Designing a minibinder against a polyketide cyclase from Pontibacillus

Target sequence: MTAFSDQVTIAKPKEEVFTFLTSFDNATTIMPNVVKNEILTEGPFGVGTRFKETRLIRGREASSEIEVTEYEPNEKFSVRSELEGLATLYHYKLKSTETGGTEVTFECEINASSLKMKLIKPLFKRIMKKEDGDHVRRMKEAMEEENSEKS

Starting binder: SEDFSEYFNDENVIEGAKLYNKFLKLVEEGGDVDELRAIIDEQEPIANGTLLEFMLEEIKDILEEYLAQ

Backbone model:
Amino acid sequence: MTAFSDQVTIAKPKEEVFTFLTSFDNATTIMPNVVKNEILTEGPFGVGTRFKETRLIRGREASSEIEVTEYEPNEKFSVRSELEGLATLYHYKLKSTETGGTEVTFECEINASSLKMKLIKPLFKRIMKKEDGDHVRRMKEAMEEENSEKS
Amino acid sequence: SEDFSEYFNDENVIEGAKLYNKFLKLVEEGGDVDELRAIIDEQEPIANGTLLEFMLEEIKDILEEYLAQ
């Protein structure tokens, strides 16, 4: 079930949007509480790529491992993280518009498999929505800011 | 630095999650405003300076939305 979602249209080709979306350094720009991402795997970026994401939560750094679970260049990108019995999935779909822009659809799933994590899930969902709920809008703003500089 | 899962294993976070879920259920059932407000009033002195402050701010927001309907 979708925990939260968003959709934006970005005035950039989908190849540029996908490159921005899948570049780890950009997470700190579009998610203010993400402070660092470190690739843990070698080889080409794709399904099975794993990285360590560090966030600042109430003044403390907290890290989790994230794995790429879907990767279709310029079309789809999904990642999954797991806190013992609580899985969080972020799904992105890209679609070109008639004007040469990109429609980005974001969906978050949160799946709880233990009694403890089923208890924590509603509060965790609220926290993640507050932290990340606007990140694709932030991505739009960051990418379209480059357009403004040209004018 | 802490593992992200360890952040959510704090005993106070688990108790806060229980309270948050109780509060949501009362709101869904059309619960009494005085009862909802009493939950907030009871928690405010003990949540201050703890990880429960985040939960308290969220349930205050939920109450304001409930009152606006």

All structures and binding effects here are computed predictions, not measurements.

Q: The starting binder is the first baseline. Its Glu2 pairs with target Arg60, Asn21 hydrogen-bonds to target Leu119's backbone, and Met55 grazes target Leu123. Does Glu2Gln+Asn21Thr+Met55Ala strengthen predicted binding?

A: No, predicted binding stays roughly where it was, and the baseline stands. Both polar links disappear, while Ala55 settles against Leu123, perhaps compensating.

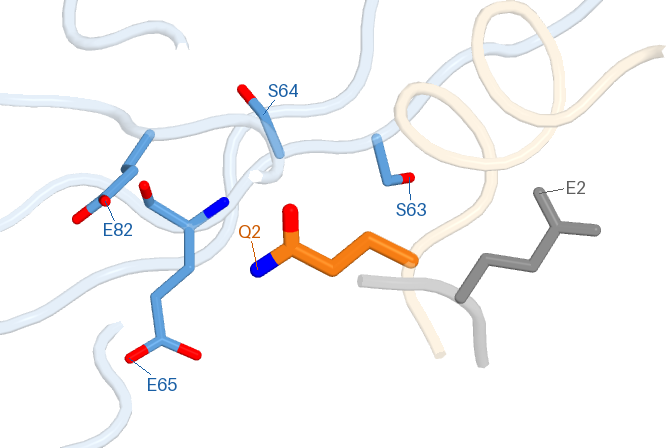
Glu2Gln near target Ser63 and Ser64, old binder overlaid on the new pose, with the old side chain gray, the new orange and target residues blue. In every panel, a dashed line is a polar contact in that particular model; the text follows the consensus of the predictions, so the two can differ.

Q: Binder Tyr20 rests on target Pro122, Leu123 and Arg126. Suppose Tyr20Trp were present. Would the predicted binder be poorer?

A: Yes, a poorer one, so Tyr20 stays. No reliable pose emerges; the larger ring may not fit against this target helix.

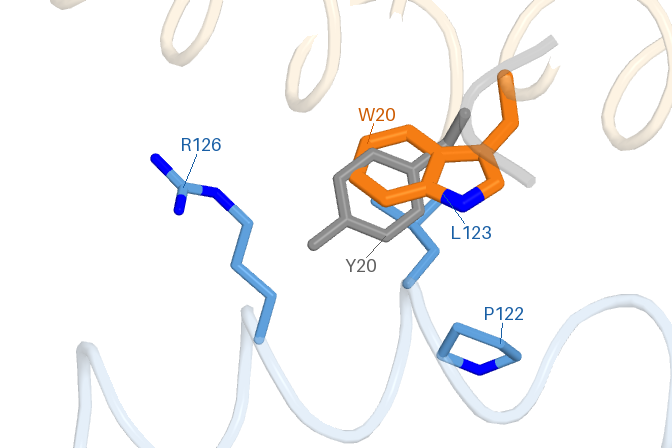
Tyr20Trp with target Pro122, Leu123 and Arg126.

Q: Tyr7, in the binder's first helix, leans on target Ile57. True or false: with Tyr7Trp, predicted binding falls below the baseline.

A: False; it is predicted to bind far better and becomes the baseline. Trp7 lies against target Arg60 and Ala62, and binder Phe8 and Leu51 gain contacts. The broader ring probably covers these target strands more fully.

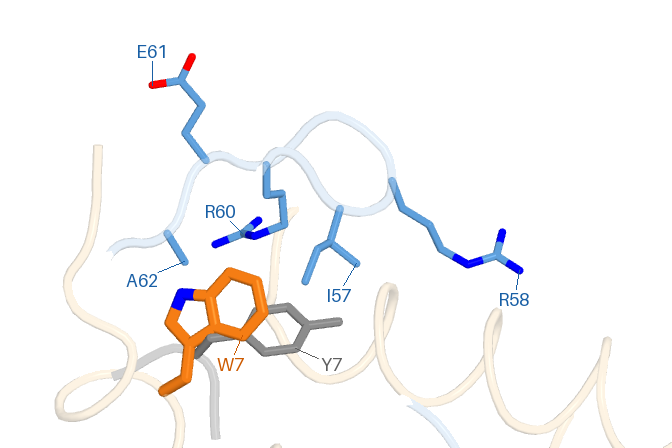
Tyr7Trp with target Ile57, Arg60 and Ala62.

Q: Binder Glu2 and Glu57 form salt bridges with target Arg60 and Arg58, respectively. What does Glu2Val+Glu57Lys do to predicted affinity?

A: It lowers predicted affinity, so both edits are dropped. Both bridges vanish, and Lys57 sits near target Arg58 and Lys130, where like charges plausibly repel.

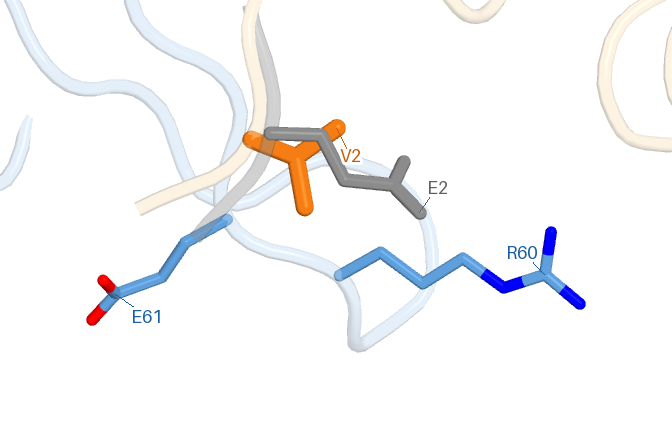
Glu2Val with target Arg60 and Glu61.

Q: Binder Glu2 pairs with target Arg60, Tyr20 covers target Pro122, Leu123 and Arg126, and Asn21 bonds to target Leu119. Is Glu2His+Tyr20Phe+Asn21Thr tolerated without predicted loss?

A: No, predicted affinity is lost, and the baseline holds. Phe20 keeps its partners, but His2 and Thr21 only skim the target. Similar polar losses are harmless in the first step, so the cause is unclear.

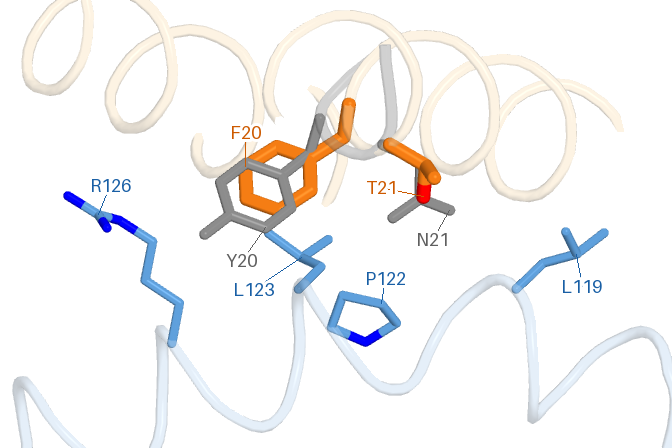
Tyr20Phe+Asn21Thr with target Leu119, Pro122, Leu123 and Arg126.

Q: Binder Phe4 nestles among target Ile57, Ala62, Ser63, Ser64 and Leu83; Thr50 brushes target Arg60, and Ile62 meets target Arg126. Is predicted binding better after Phe4Ile+Thr50Gln+Ile62Trp, or not?

A: Not. It is predicted to be far worse and is discarded. With no dependable pose, losing the well-surrounded Phe4 ring is only a suspect.

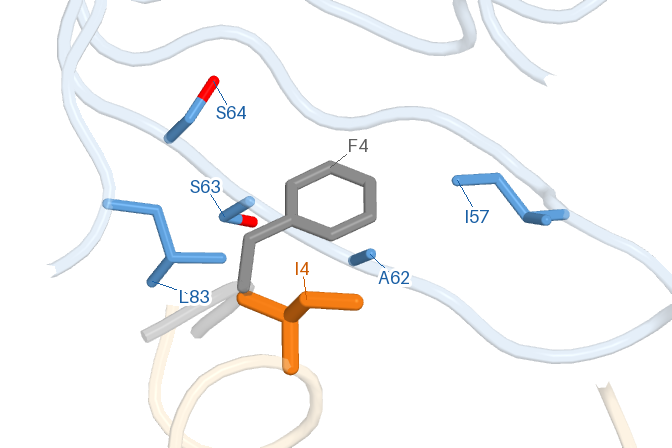
Phe4Ile with target Ile57, Ala62, Ser63, Ser64 and Leu83.

Q: Binder Ser5 grazes target Leu83, Phe8 fills a hydrophobic patch including target Leu83, Met117 and Phe124, and Asp61 pairs with target Arg58. Does Ser5Tyr+Phe8Leu+Asp61Tyr strengthen predicted binding?

A: No, predicted binding weakens, and nothing is kept. Tyr5 gains a hydrogen bond to target Ser81, but Leu8 retains only Phe124 and Tyr61 forfeits the salt bridge. The losses may outweigh the gain.

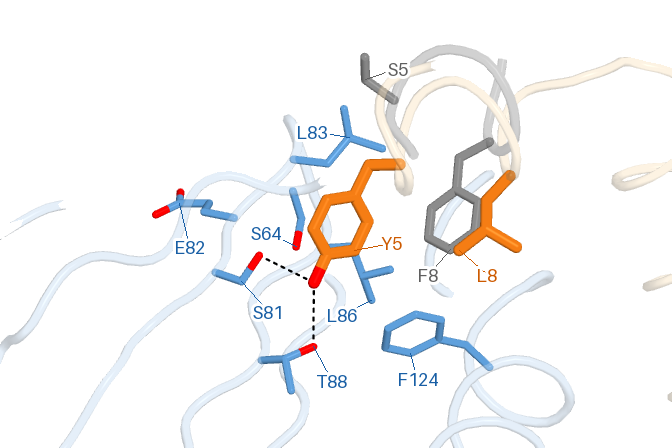
Ser5Tyr+Phe8Leu with target Ser81, Leu83 and Phe124.

Q: Binder Leu51 touches target Arg60, and Glu58 bridges target Arg58 and Lys130. Suppose Leu51Gln+Glu58Gln were present. Would the predicted binder be poorer?

A: No, about as good as before, leaving the baseline unchanged. Gln51 makes little contact, while Gln58 meets target Leu123 and hydrogen-bonds to Arg126, possibly replacing the lost bridges.

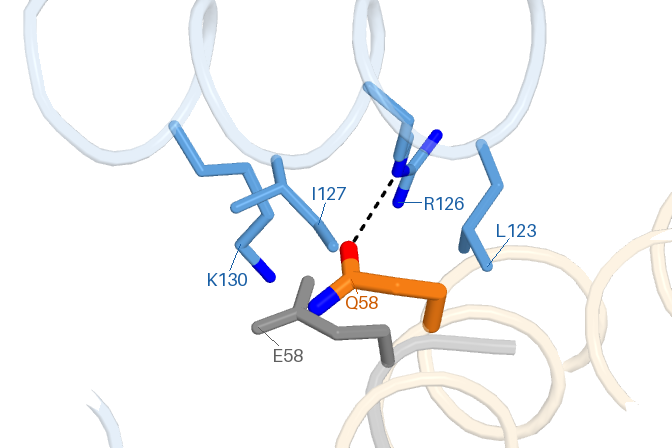
Glu58Gln with target Leu123, Arg126 and Lys130, old binder overlaid on the new pose.

Q: Besides its salt bridges, binder Glu58 touches target Ile127. True or false: with Glu58Trp, predicted binding falls below the baseline.

A: True, it is predicted to bind less well and is dropped. Trp58 rests on target Ile57, Arg58 and Ile127, but its bulk may fit too poorly to repay the lost bridges.

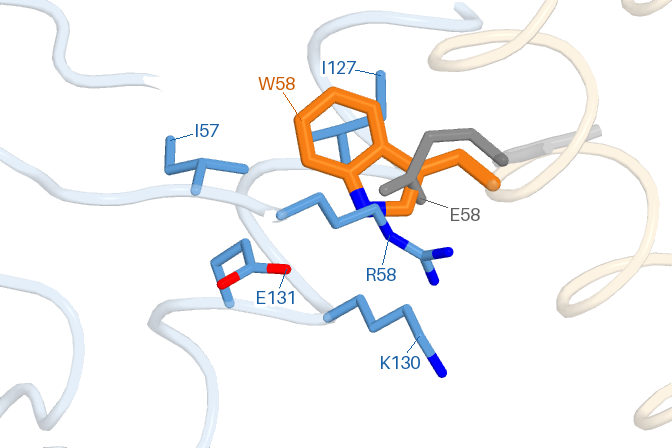
Glu58Trp with target Ile57, Arg58 and Ile127.

Q: Binder Ser1 rests on target Glu61, Glu2 pairs with target Arg60, and Ile59 has no lasting contact. What does Ser1Asn+Glu2Tyr+Ile59Phe do to predicted affinity?

A: It lowers predicted affinity sharply, so the baseline stays. Tyr2 trades the salt bridge for packing, Asn1 loosens, and Phe59 gains no partner. Binder Trp7 and Leu51 lose Arg60, perhaps displaced by the tyrosine.

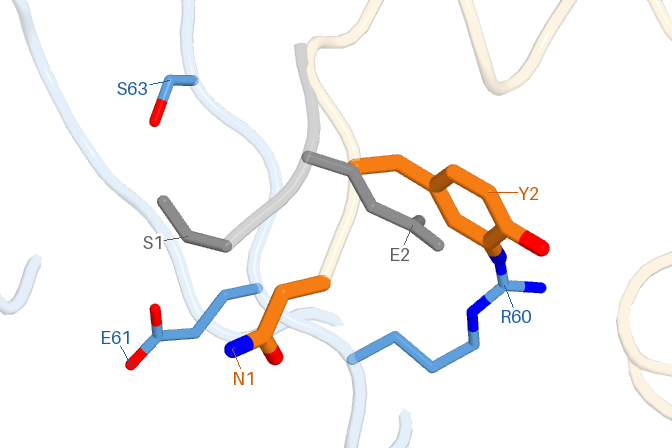
Ser1Asn+Glu2Tyr with target Arg60, Glu61 and Ser63.

Q: Binder Phe8 contacts target Leu83, Leu86, Met117, Ile120 and Phe124, while loop residue Asn48 has no regular partner. Is Phe8Val+Asn48Lys tolerated without predicted loss?

A: Yes, and predicted affinity even improves, giving a new baseline. Val8 keeps only Leu83 and Met117, and Lys48 finds no partner. The contacts do not explain the gain.

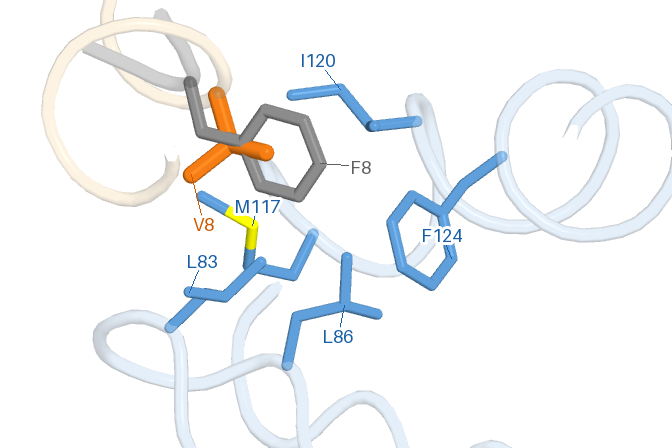
Phe8Val with target Leu83, Met117 and Phe124.

Q: Binder Tyr20 covers target Pro122, Leu123 and Arg126, Glu57 pairs with target Arg58, and Ile59 brushes Leu123. Is predicted binding better after Tyr20Asn+Glu57Lys+Ile59Arg, or not?

A: Not. It is predicted to be far worse, lacks a reliable pose and is dropped. Removing a ring and adding positive charge near a basic surface could both hurt.

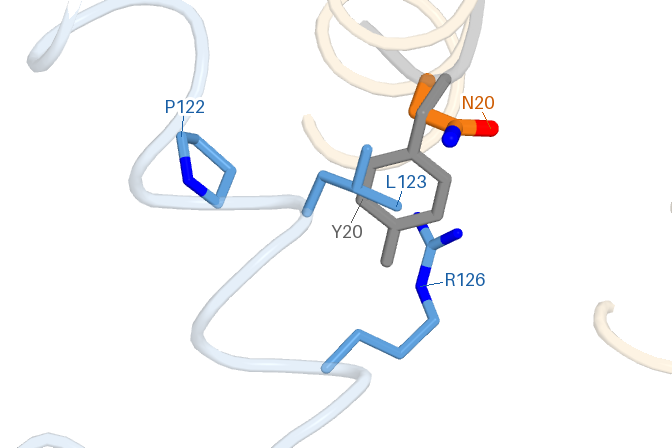
Tyr20Asn with target Pro122, Leu123 and Arg126.

Q: Binder Ile14 touches target Lys116, and Phe54 covers target Ile57 and Arg58. Binder Glu58 bridges target Arg58 and Lys130 but lies near acidic Glu131. Does Ile14Met+Phe54Val+Glu58Phe strengthen predicted binding?

A: Yes, it greatly strengthens predicted binding and becomes the baseline. Met14 adds target Leu119 and Ile120, Val54 keeps Arg58, and Phe58 spans Ile57, Arg58, Ile127, Lys130 and Glu131. Shrinking position 54 may make room for the ring, though no edit is isolated.

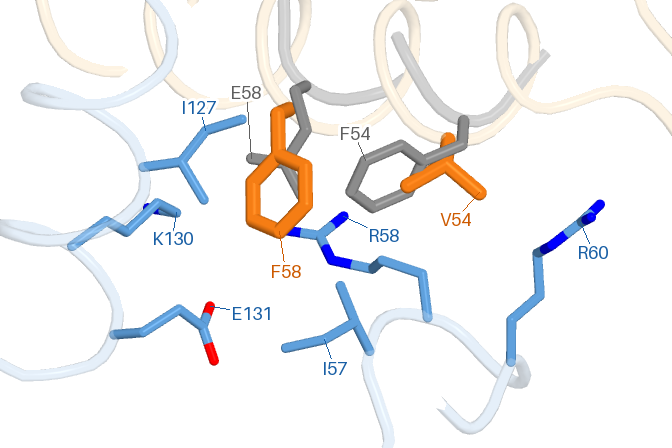
Phe54Val+Glu58Phe with target Ile57, Arg58, Ile127, Lys130 and Glu131.

Q: Binder Val8 touches target Leu83 and Met117, Gln43 has no lasting contact, and Phe58 reaches from target Ile57 to Ile127. Suppose Val8Phe+Gln43Met+Phe58Glu were present. Would the predicted binder be poorer?

A: Yes, a poorer one, so the baseline holds. Phe8 adds target Ile120, and Met43 finds no partner. Glu58 bridges target Arg58, Arg126 and Lys130 but loses both isoleucines, hinting that packing matters more here.

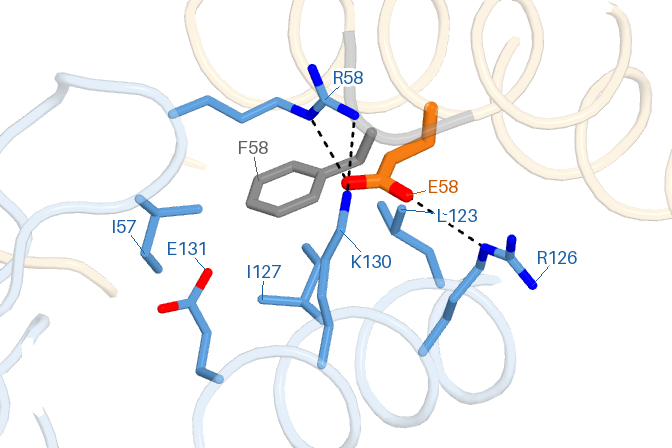
Phe58Glu with target Arg58, Arg126, Ile127 and Lys130.

Q: Binder Phe4 sits among target Arg55, Ile57, Ala62, Ser63, Ser64 and Leu83. True or false: with Phe4Asn, predicted binding falls below the baseline.

A: True, it is predicted to bind far less well and is discarded. Asn4 holds no lasting contact, the pose shifts, and binder Glu2 loses its grip. The ring probably anchors this end.

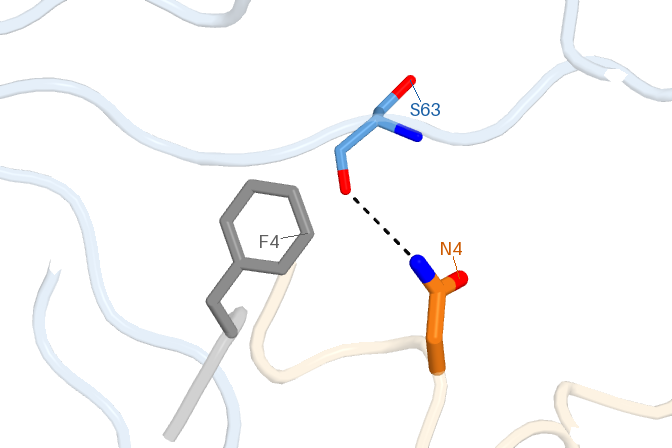
Phe4Asn near target Ser63, old binder overlaid on the new pose.

Q: Binder Ala17 rests on target Ile120, and Tyr20 on target Pro122, Leu123 and Arg126. What does Ala17Ser+Tyr20Phe do to predicted affinity?

A: It lowers predicted affinity greatly, and neither edit is kept. No trustworthy pose emerges. Serine may be too polar beside Ile120, or the tyrosine hydroxyl may matter.

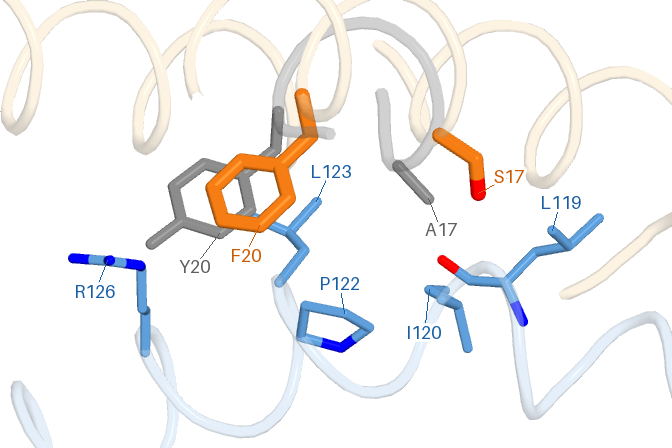
Ala17Ser+Tyr20Phe with target Ile120, Pro122, Leu123 and Arg126.

Q: Binder loop residue Asp3 skims target Ser63. Is Asp3Ile tolerated without predicted loss?

A: Yes, with predicted affinity about unchanged; the baseline stays. Ile3 is equally peripheral, which probably explains the indifference.

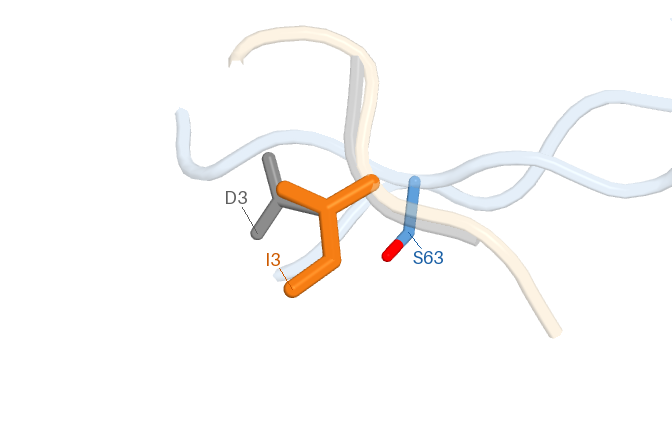
Asp3Ile with target Ser63.

Q: Binder Met14 contacts target Lys116, Leu119 and Ile120; Val54 meets target Arg58, and Ile62 meets target Arg126. Is predicted binding better after Met14Lys+Val54Glu+Ile62Val, or not?

A: Not. It is predicted to be far worse and is dropped. No credible pose appears; charges replacing nonpolar contacts, especially lysine beside Lys116, may be responsible.

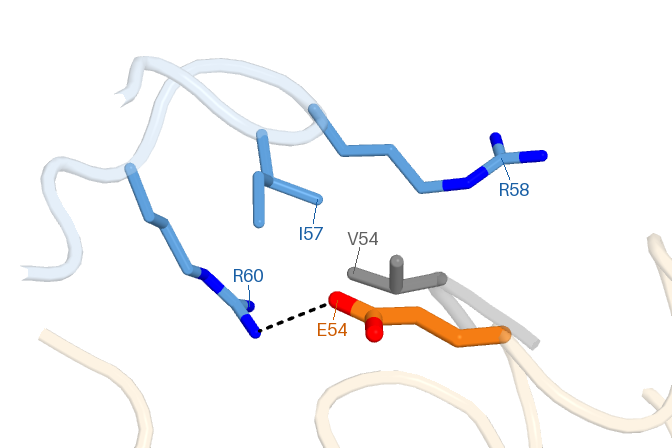
Val54Glu with target Ile57, Arg58 and Arg60.

The best design carries Tyr7Trp+Phe8Val+Ile14Met+Asn48Lys+Phe54Val+Glu58Phe and is predicted to bind far better than the start, with a confidently modelled interface.

Final binder: SEDFSEWVNDENVMEGAKLYNKFLKLVEEGGDVDELRAIIDEQEPIAKGTLLEVMLEFIKDILEEYLAQ

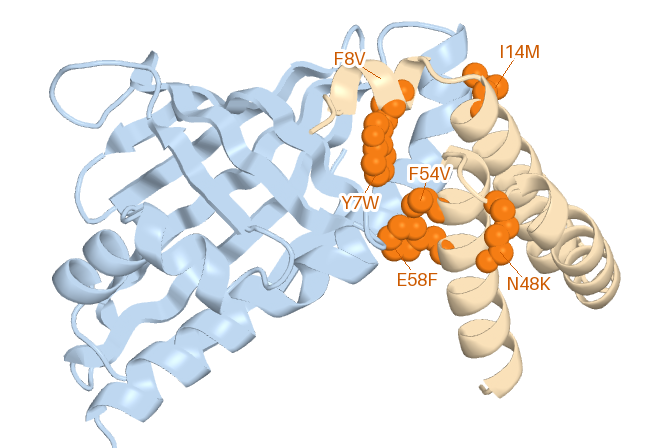
The final complex, target pale blue and binder pale orange, with changed side chains as orange spheres.

The predictions favor aromatic binder residues at three sites, each supported by a single edit: Phe4 between target Ile57 and Leu83, Trp7 over target Arg60 and Ala62, and Tyr20 against target Pro122, Leu123 and Arg126. With evidence only from combined edits, they also favor Phe58 beside a small Val54, a compact Val8, and nonpolar Met14 and Ala17 against target Ile120.

Around this packing, acidic binder residues Glu2, Glu57, Asp61 and Glu65 complement target Arg58, Arg60, Arg126 and Lys130. The predictions disfavor positive charge at binder positions 14 and 57, removing the ring at 4, and tryptophan at 20 or, with Phe54 present, at 58.